Target, the DNA mimic protein DMP19 C-terminal domain-containing protein: MSHANAIWNRALEYGVDLTRPGDRHLRTAVTFDGSAENGGLLSAVESHLEDEEFPLAHVVSGLQYFGLTRTAALVVDARDRLRDANDSVLEELELTLDPRYPVDGEDLSGALEDKLATDPEDFAPLG

Starting nanobody binder, numbered sequentially along its chain: DVQLQASGGGSVQAGGSLRLSCVASQNISRFSITGWYRQVPGSQRERVALILGRRTIYAGSVEGRFTISRDNAKNSIYLQMNNLKPEDSAVYYCRAARNQIYWGQGTQVTVSS

Structure prediction before any mutation:
């Protein structure tokens, strides 16, 4: 198992307290990515708007931490459109926005590898 | 390919209740907007109730009387319809979407005075 894969899997473990900034950002980003891959971008954004553990602002910060700036901008755009939309346009937003995730050329798994190379102390050592 | 099977329609008198069910052939959590629409012959299909993430959306004419829910373990979407009125008579269709829209075959609801 690669070093990056082990760190990714640790971020998803229940009950593991993460204190390093890279580990905390990863947990938030991986959680959102899973929501978006599972149920689509618009549904993931809606689900995280008022989430107490992984609020959307923390999702945006985590994506920015990993250099996924176009993905972060897409998430913000989706949030803004969802908050501004009346119910009649939700299906149109779904069809317009969901195909844009993941953003071409931006990939969290690769971004984690890059971050481990440049800022390894942001992540706790593997035990 | 996704298949949606709607059921639970029938005939009731005004003031009665019905519960519609829609079972998906695949994991329903993989869909974004899911919900129910209805259509009266000669009219456009109209939204009744939708789920998007944690948000539920109701047509004004059914708010307070209808409740939509999802049960991911049963791959099902439900519509509990209470205090039914004759204007609720329609064919009810379930809908799910992920990159494209999937429709169920519909189930007839008929409410008589």
């Amino acid at each position: 198992m690669s070093h990056a894969n082990a760190i990714w899997n640790r971020a998803l473990e229940y009950g593991v307290d993460l204190t390093r900034p890279g580990d905390r950002h990863l947990r938030t980003a991986v959680t959102f990515d899973g929501s978006a891959e599972n149920g689509g971008l618009l549904s993931a954004v809606e689900s995280h708007l008022e989430d107490e553990e992984f609020p959307l602002a923390h999702v945006v910060s985590g994506l920015q931490y990993f250099g996924l700036t176009r993905t972060a901008a897409l998430v913000v755009d989706a949030r803004d459109r969802l908050r501004d939309a009346n119910d009649s346009v939700l299906e149109e937003l779904e069809l317009t926005l969901d195909p844009r995730y993941p953003v071409d050329g931006e990939d969290l798994s690769g971004a984690l590898e890059d971050k481990l190379a440049t800022d390894p102390e942001d992540f706790a050592p593997l035990g | 390919d996704v298949q949606l099977q709607a059921s639970g329609g029938g005939s009731v008198q005004a003031g009665g209740s019905l519960r519609l069910s829609c079972v998906a052939s695949q994991n329903i959590s993989r869909f974004s907007i899911t919900g129910w629409y209805r259509q009266v012959p000669g009219s456009q299909r109209e939204r009744v109730a939708l789920i998007l993430g944690r948000r539920t959306i109701y047509a004004g004419s059914v708010e307070g009387r209808f409740t939509i829910s999802r049960d991911n373990a049963k791959n099902s979407i439900y519509l509990q319809m209470n205090n039914l009125k004759p204007e609720d008579s329609a064919v009810y269709y379930c809908r799910a979407a992920r990159n494209q829209i999937y429709w169920g075959q519909g189930t007839q609801v008929t409410v008589s005075s």

All structures here are computed, so every effect on binding is a prediction rather than a measurement.

## Candidate 1

Problem: The binder mutations are R to K at position 54, I to M at 57 and N to G at 99. R54 salt-bridges target D51, I57 rests against target D87 and L90, and N99 grazes the target. Is the association less stable?

Solution: Yes, it is predicted to be less stable, so the starting design remains the reference. No reliable pose emerges to explain why.

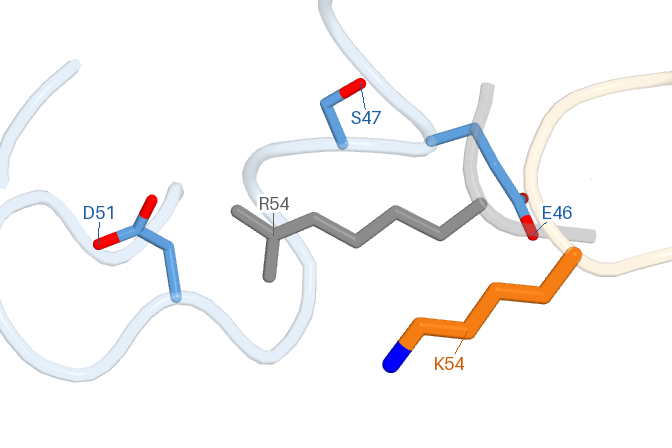
R to K at position 54, with the old side chain gray, the new one orange, and target E46, S47 and D51 blue. Only one of the repeated predictions is pictured each time, with dashes for its possible hydrogen bonds; the text goes by what most predictions agree on, which may be fewer bonds.

## Candidate 2

Problem: Binder I33 lies against target L90, E91 and E94, while R54 and R95 pair with target D51 and E94. Does mutating I to F at position 33, R to P at 54 and R to I at 95 help or harm?

Solution: It greatly harms predicted binding. The new contacts are uncertain, but losing positive charges opposite an acidic surface is a plausible cause.

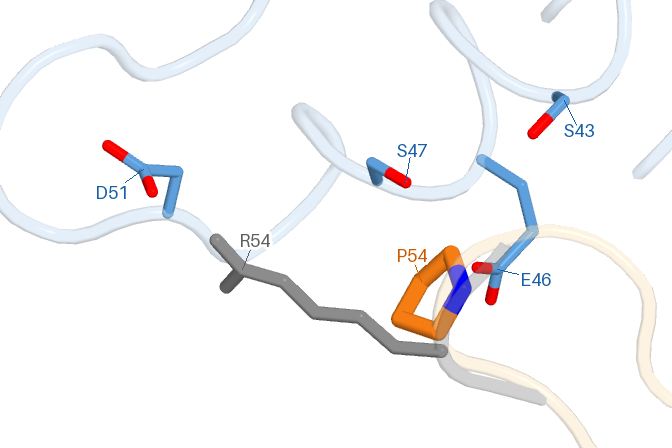
R to P at position 54, overlaid on the reference pose near target E46, S47 and D51.

## Candidate 3

Problem: Binder S32 hydrogen-bonds to target E94, L52 meets target L42, S43 and E46, and R54 reaches target D51. Is combining S to E at position 32, L to Y at 52 and R to Y at 54 enhancing, neutral or detrimental?

Solution: Strongly detrimental to predicted affinity. The pose is unresolved; added bulk and repulsion from the target's acids may both contribute.

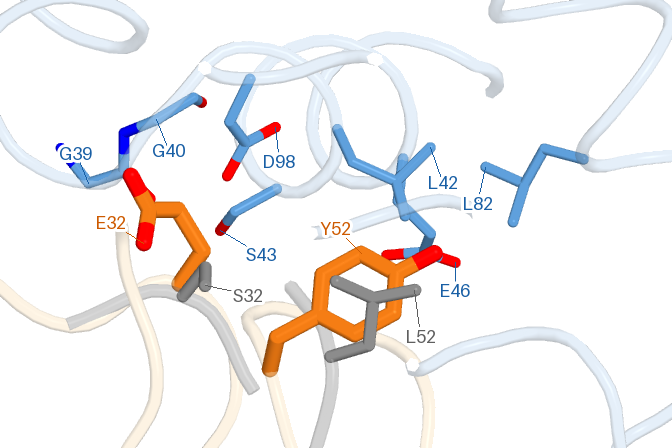
L to Y at position 52 and S to E at 32, overlaid on the reference pose near target L42, S43, E46 and D98.

## Candidate 4

Problem: What would you anticipate from I to F at position 33, R to V at 54 and R to P at 95? The old residues touch target L90, D51 and E94, respectively.

Solution: A decline in predicted binding. The binder cannot be placed reliably, but neither valine nor proline can replace an arginine salt bridge, which may explain the loss.

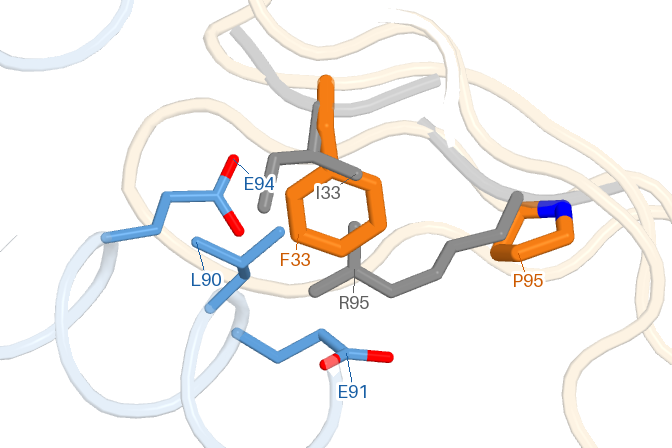
I to F at position 33 and R to P at 95, overlaid on the reference pose near target L90, E91 and E94.

## Candidate 5

Problem: Binder S29 hydrogen-bonds through its backbone to target N38, and I57 touches target D87 and L90. Do S to T at position 29 and I to Y at 57 make a weaker binder?

Solution: Not weaker, just about equivalent in prediction, and the reference stays. T29 adds a hydrogen bond to target N38 without evident benefit. Y57 keeps isoleucine's partners, suggesting room for a ring.

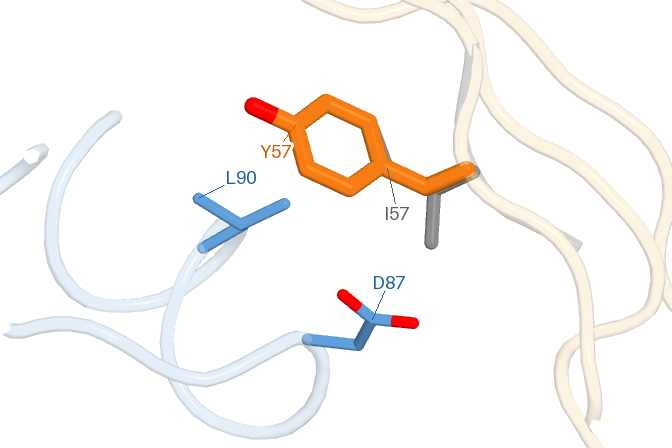
I to Y at position 57, beside target D87 and L90.

## Candidate 6

Problem: Judge R to K at position 54 with N to G at 99. R54 engages target E46, S47 and D51, while N99 skims target L95 and P99. Does binding drop?

Solution: No, predicted binding holds roughly steady, and the reference is unchanged. K54 keeps the salt bridge, and G99's backbone bonds to target E94, though binder S29, S32 and I33 lose hydrogen bonds. The comparison implicates methionine at 57 in candidate 1.

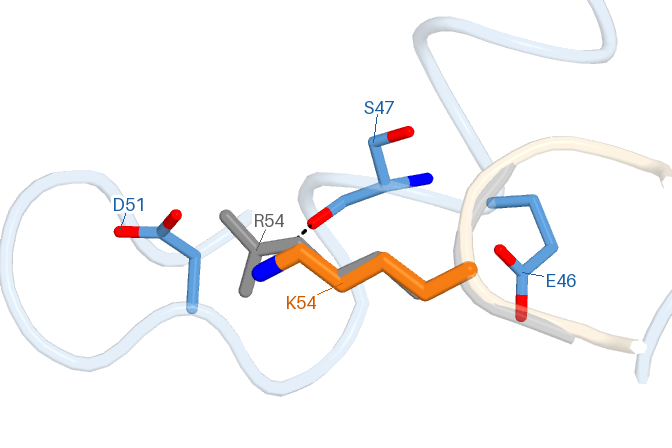
R to K at position 54, beside target E46, S47 and D51.

## Candidate 7

Problem: Binder G53 lightly brushes target S43, E46 and S47, and A97 grazes target E94. Do G to H at position 53 and A to R at 97 destabilize the association?

Solution: Yes, it is expected to be far less stable. With no dependable pose, crowding where small residues sat is only a possibility.

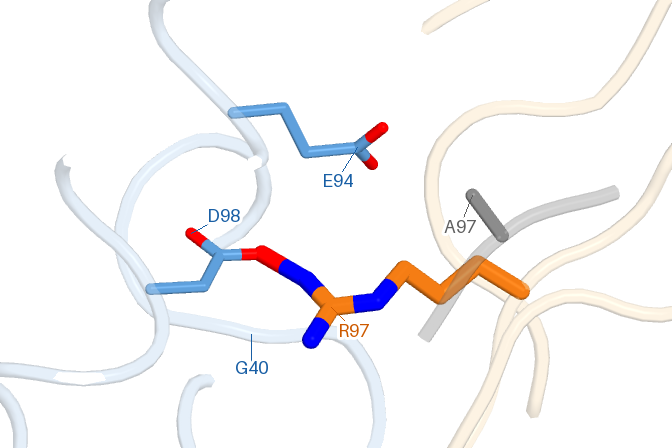
A to R at position 97, near target G40, E94 and D98.

## Candidate 8

Problem: Binder S32 hydrogen-bonds to target E94, and R95 salt-bridges it. Does S to R at position 32 with R to Y at 95 help or harm?

Solution: It severely harms predicted binding. The geometry is uncertain, but arginine may be too large at 32 to make up for the charge removed at 95.

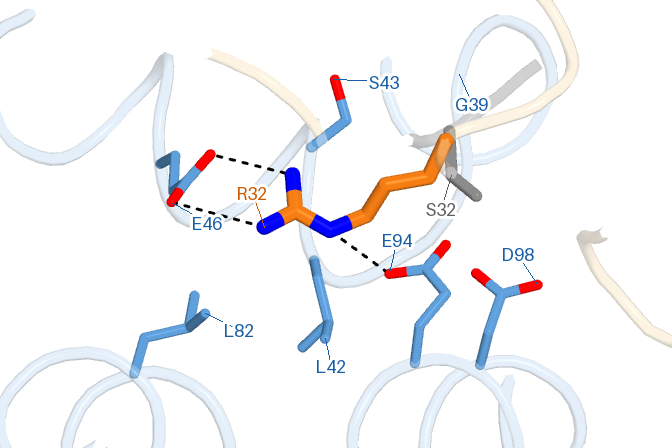
S to R at position 32, near target G39, S43, E94 and D98.

## Candidate 9

Problem: Binder S29 and S32 hydrogen-bond to target N38 and E94, respectively. How would you classify S to N at position 29 with S to M at 32?

Solution: Highly detrimental to computed affinity, with no trustworthy pose. Another poor result with a larger residue at 32 suggests limited space, though that mutation is not isolated.

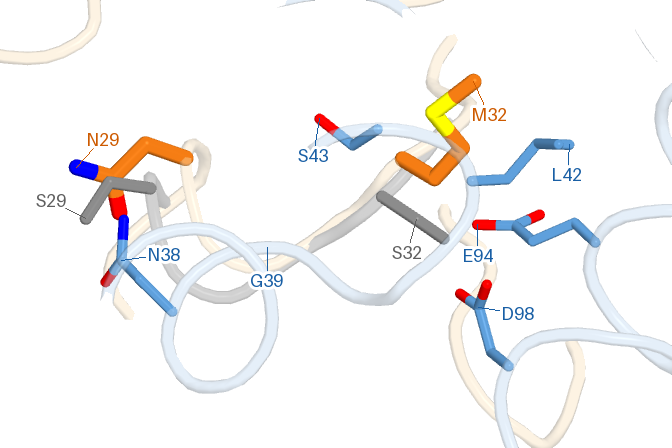
S to M at position 32 and S to N at 29, near target N38, G39, S43 and E94.

## Candidate 10

Problem: Binder F31 grazes target N38 and G39, L50 leans on target E91, and R98 hydrogen-bonds to the backbone of target E37 and N38. What would you expect from F to S at position 31, L to A at 50 and R to Y at 98?

Solution: A large predicted improvement, making this the reference. S31 makes little contact, and A50 and Y98 make none that persists. A backbone bond to target N38 now comes from binder R30 instead of S29. The smaller residues may let the CDR1 loop settle better, but no single mutation can be credited.

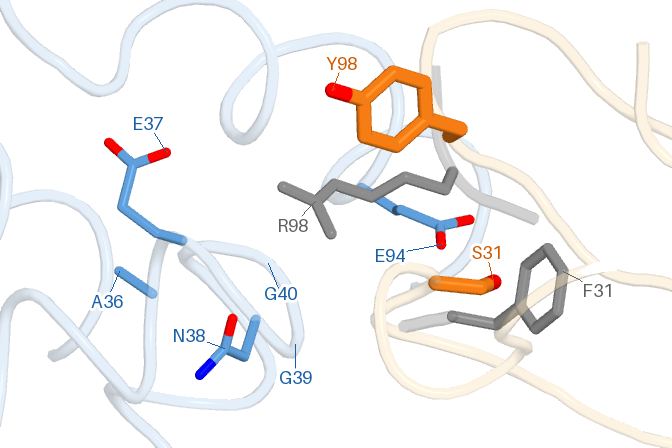
R to Y at position 98 and F to S at 31, near target E37, N38, G39 and E94.

## Candidate 11

Problem: Binder I33 nestles against target L90, E91 and E94, while Y98 has no lasting partner. Do I to T at position 33 and Y to R at 98 make a weaker binder?

Solution: Yes, a far weaker one is predicted. Its placement is unclear, but the smaller, polar threonine may cover this patch poorly.

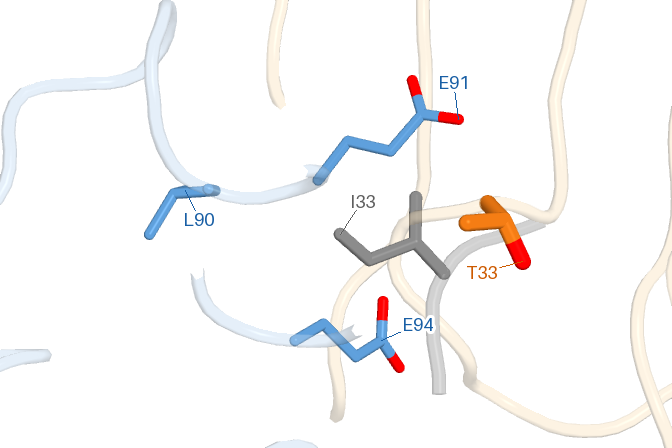
I to T at position 33, beside target L90, E91 and E94.

## Candidate 12

Problem: Judge I to D at position 33 with R to Y at 54. I33 touches target L90, E91 and E94, and R54 pairs with target D51. Does binding drop?

Solution: Yes, predicted binding drops steeply. No convincing pose forms. Aspartate probably repels the target glutamates, while tyrosine forfeits a salt bridge.

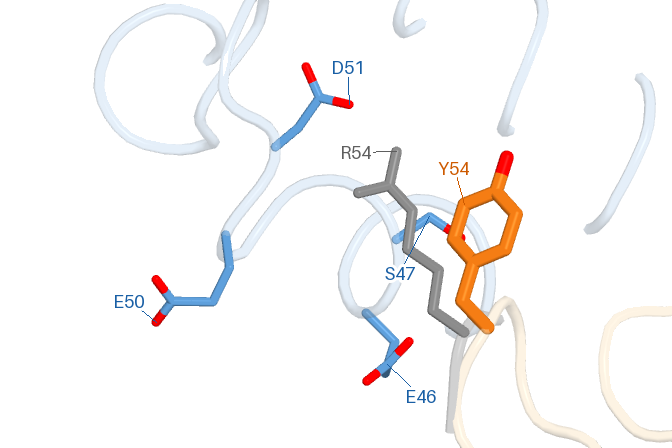
R to Y at position 54, overlaid on the reference pose near target E46, S47 and D51.

## Candidate 13

Problem: In the current reference, binder S32 hydrogen-bonds to target G39, L42, S43, E94 and D98, and R54 still pairs with target D51. Do S to V at position 32 and R to Y at 54 destabilize the association?

Solution: Yes, predicted stability falls sharply. The contacts cannot be assigned, but losing serine's hydroxyl and arginine's charge could both matter.

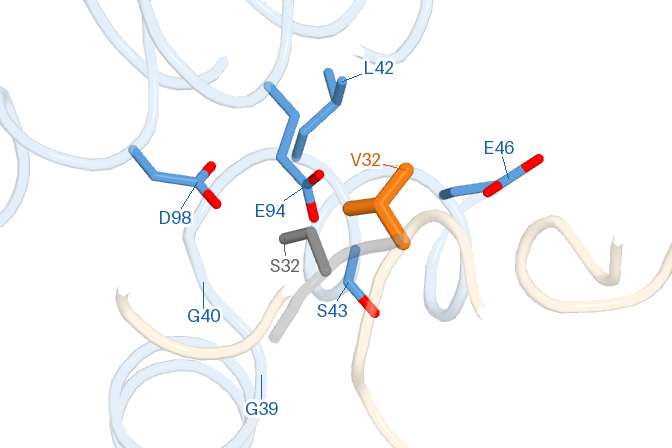
S to V at position 32, among target G39, L42, S43, E94 and D98.

## Candidate 14

Problem: Neither binder Y98 nor N99 holds a consistent target contact. Does Y to R at position 98 with N to G at 99 help or harm?

Solution: It helps predicted binding and becomes the reference. Neither new residue has a steady partner, but binder S29 gains a backbone bond to target G39. Loop flexibility or long-range attraction may contribute. This also points toward threonine at 33 as candidate 11's liability.

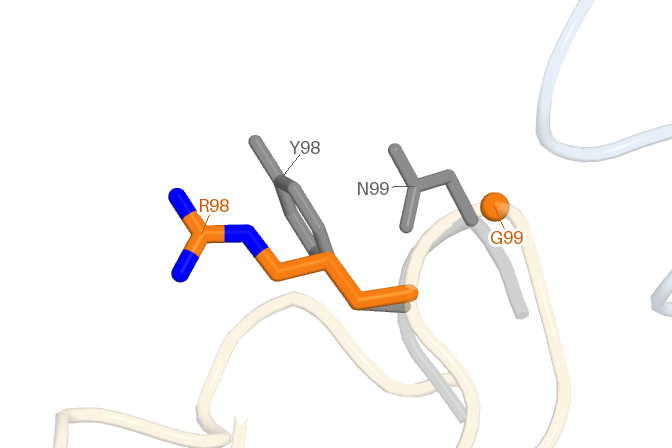
N to G at position 99 and Y to R at 98, with no target residue close enough to draw.

## Candidate 15

Problem: Binder S32 bonds to target G39, L42, S43, E94 and D98, while A97 skims target E94 and L95. Is S to N at position 32 with A to M at 97 enhancing, neutral or detrimental?

Solution: Strongly detrimental to modelled affinity. N32 keeps much of serine's network, and M97 meets target E94 and D98. However, binder S29 loses its bond to target G39, and binder R95 and I101 lose packing against target E91 and L95. The extra bulk may displace these neighbours.

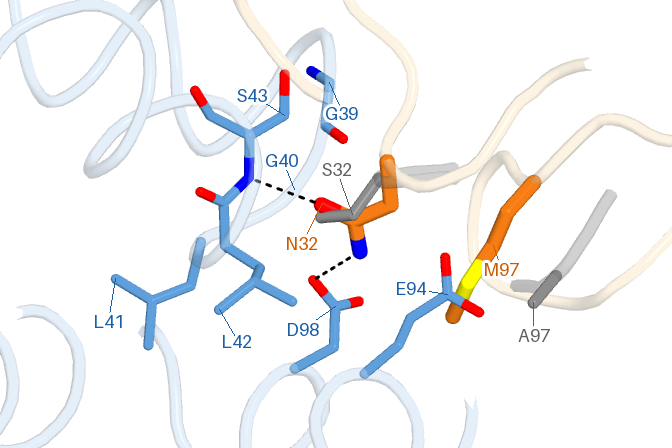
S to N at position 32 and A to M at 97, near target G39, S43, E94 and D98.

## Candidate 16

Problem: Binder R30 bonds to the backbone of target E37 and N38, while R54 and R55 salt-bridge target D51 and D87. What would you anticipate from R to L at position 30, R to F at 54 and R to W at 55?

Solution: A large predicted decline. The pose is indeterminate, but hydrophobic replacements likely sacrifice attraction to the acidic surface.

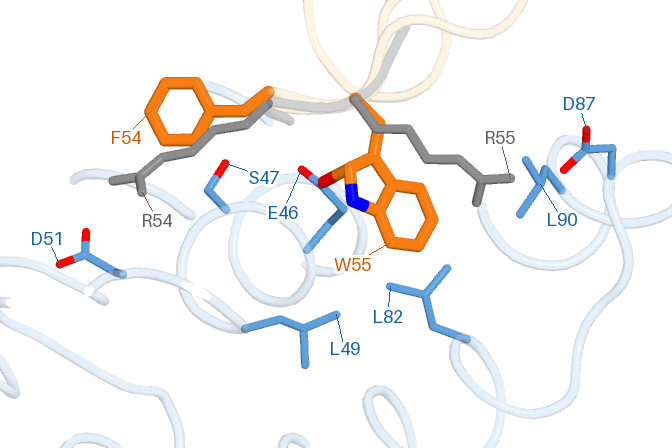
R to W at position 55 and R to F at 54, near target E46, D51 and D87.

## What the predictions favor

Candidate 14 is best overall, with far better predicted binding than the start and a moderately confident interface. It carries F to S at position 31, L to A at 50 and N to G at 99, with the original arginine restored at 98.

Final binder: DVQLQASGGGSVQAGGSLRLSCVASQNISRSSITGWYRQVPGSQRERVAAILGRRTIYAGSVEGRFTISRDNAKNSIYLQMNNLKPEDSAVYYCRAARGQIYWGQGTQVTVSS

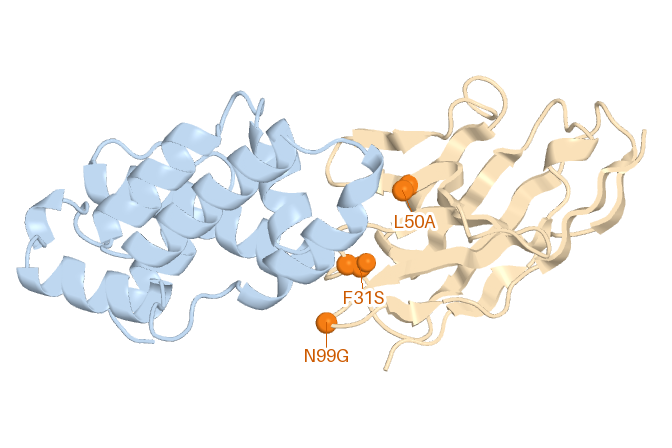
The final complex, with the target pale blue, the binder pale orange and side chains that differ from the start as orange spheres.

The predictions favor positive charge opposite the target's acids: binder R47, R54, R55 and R95 pair with target E91, D51, D87 and E94, respectively. Lysine appears workable at 54.

They also favor a small, hydrogen-bonding serine at binder position 32 and aliphatic side chains at 33 and 52, against the target's helices. Binder S29 and R30 add backbone bonds to target G39 and N38, and binder Y37 hydrogen-bonds to target E91.

Because the mutations come in groups, the cautions are inferences: avoid bulk at binder positions 32, 53 and 97, polar or aromatic replacements at 33, and loss of positive charge at 54 or 95.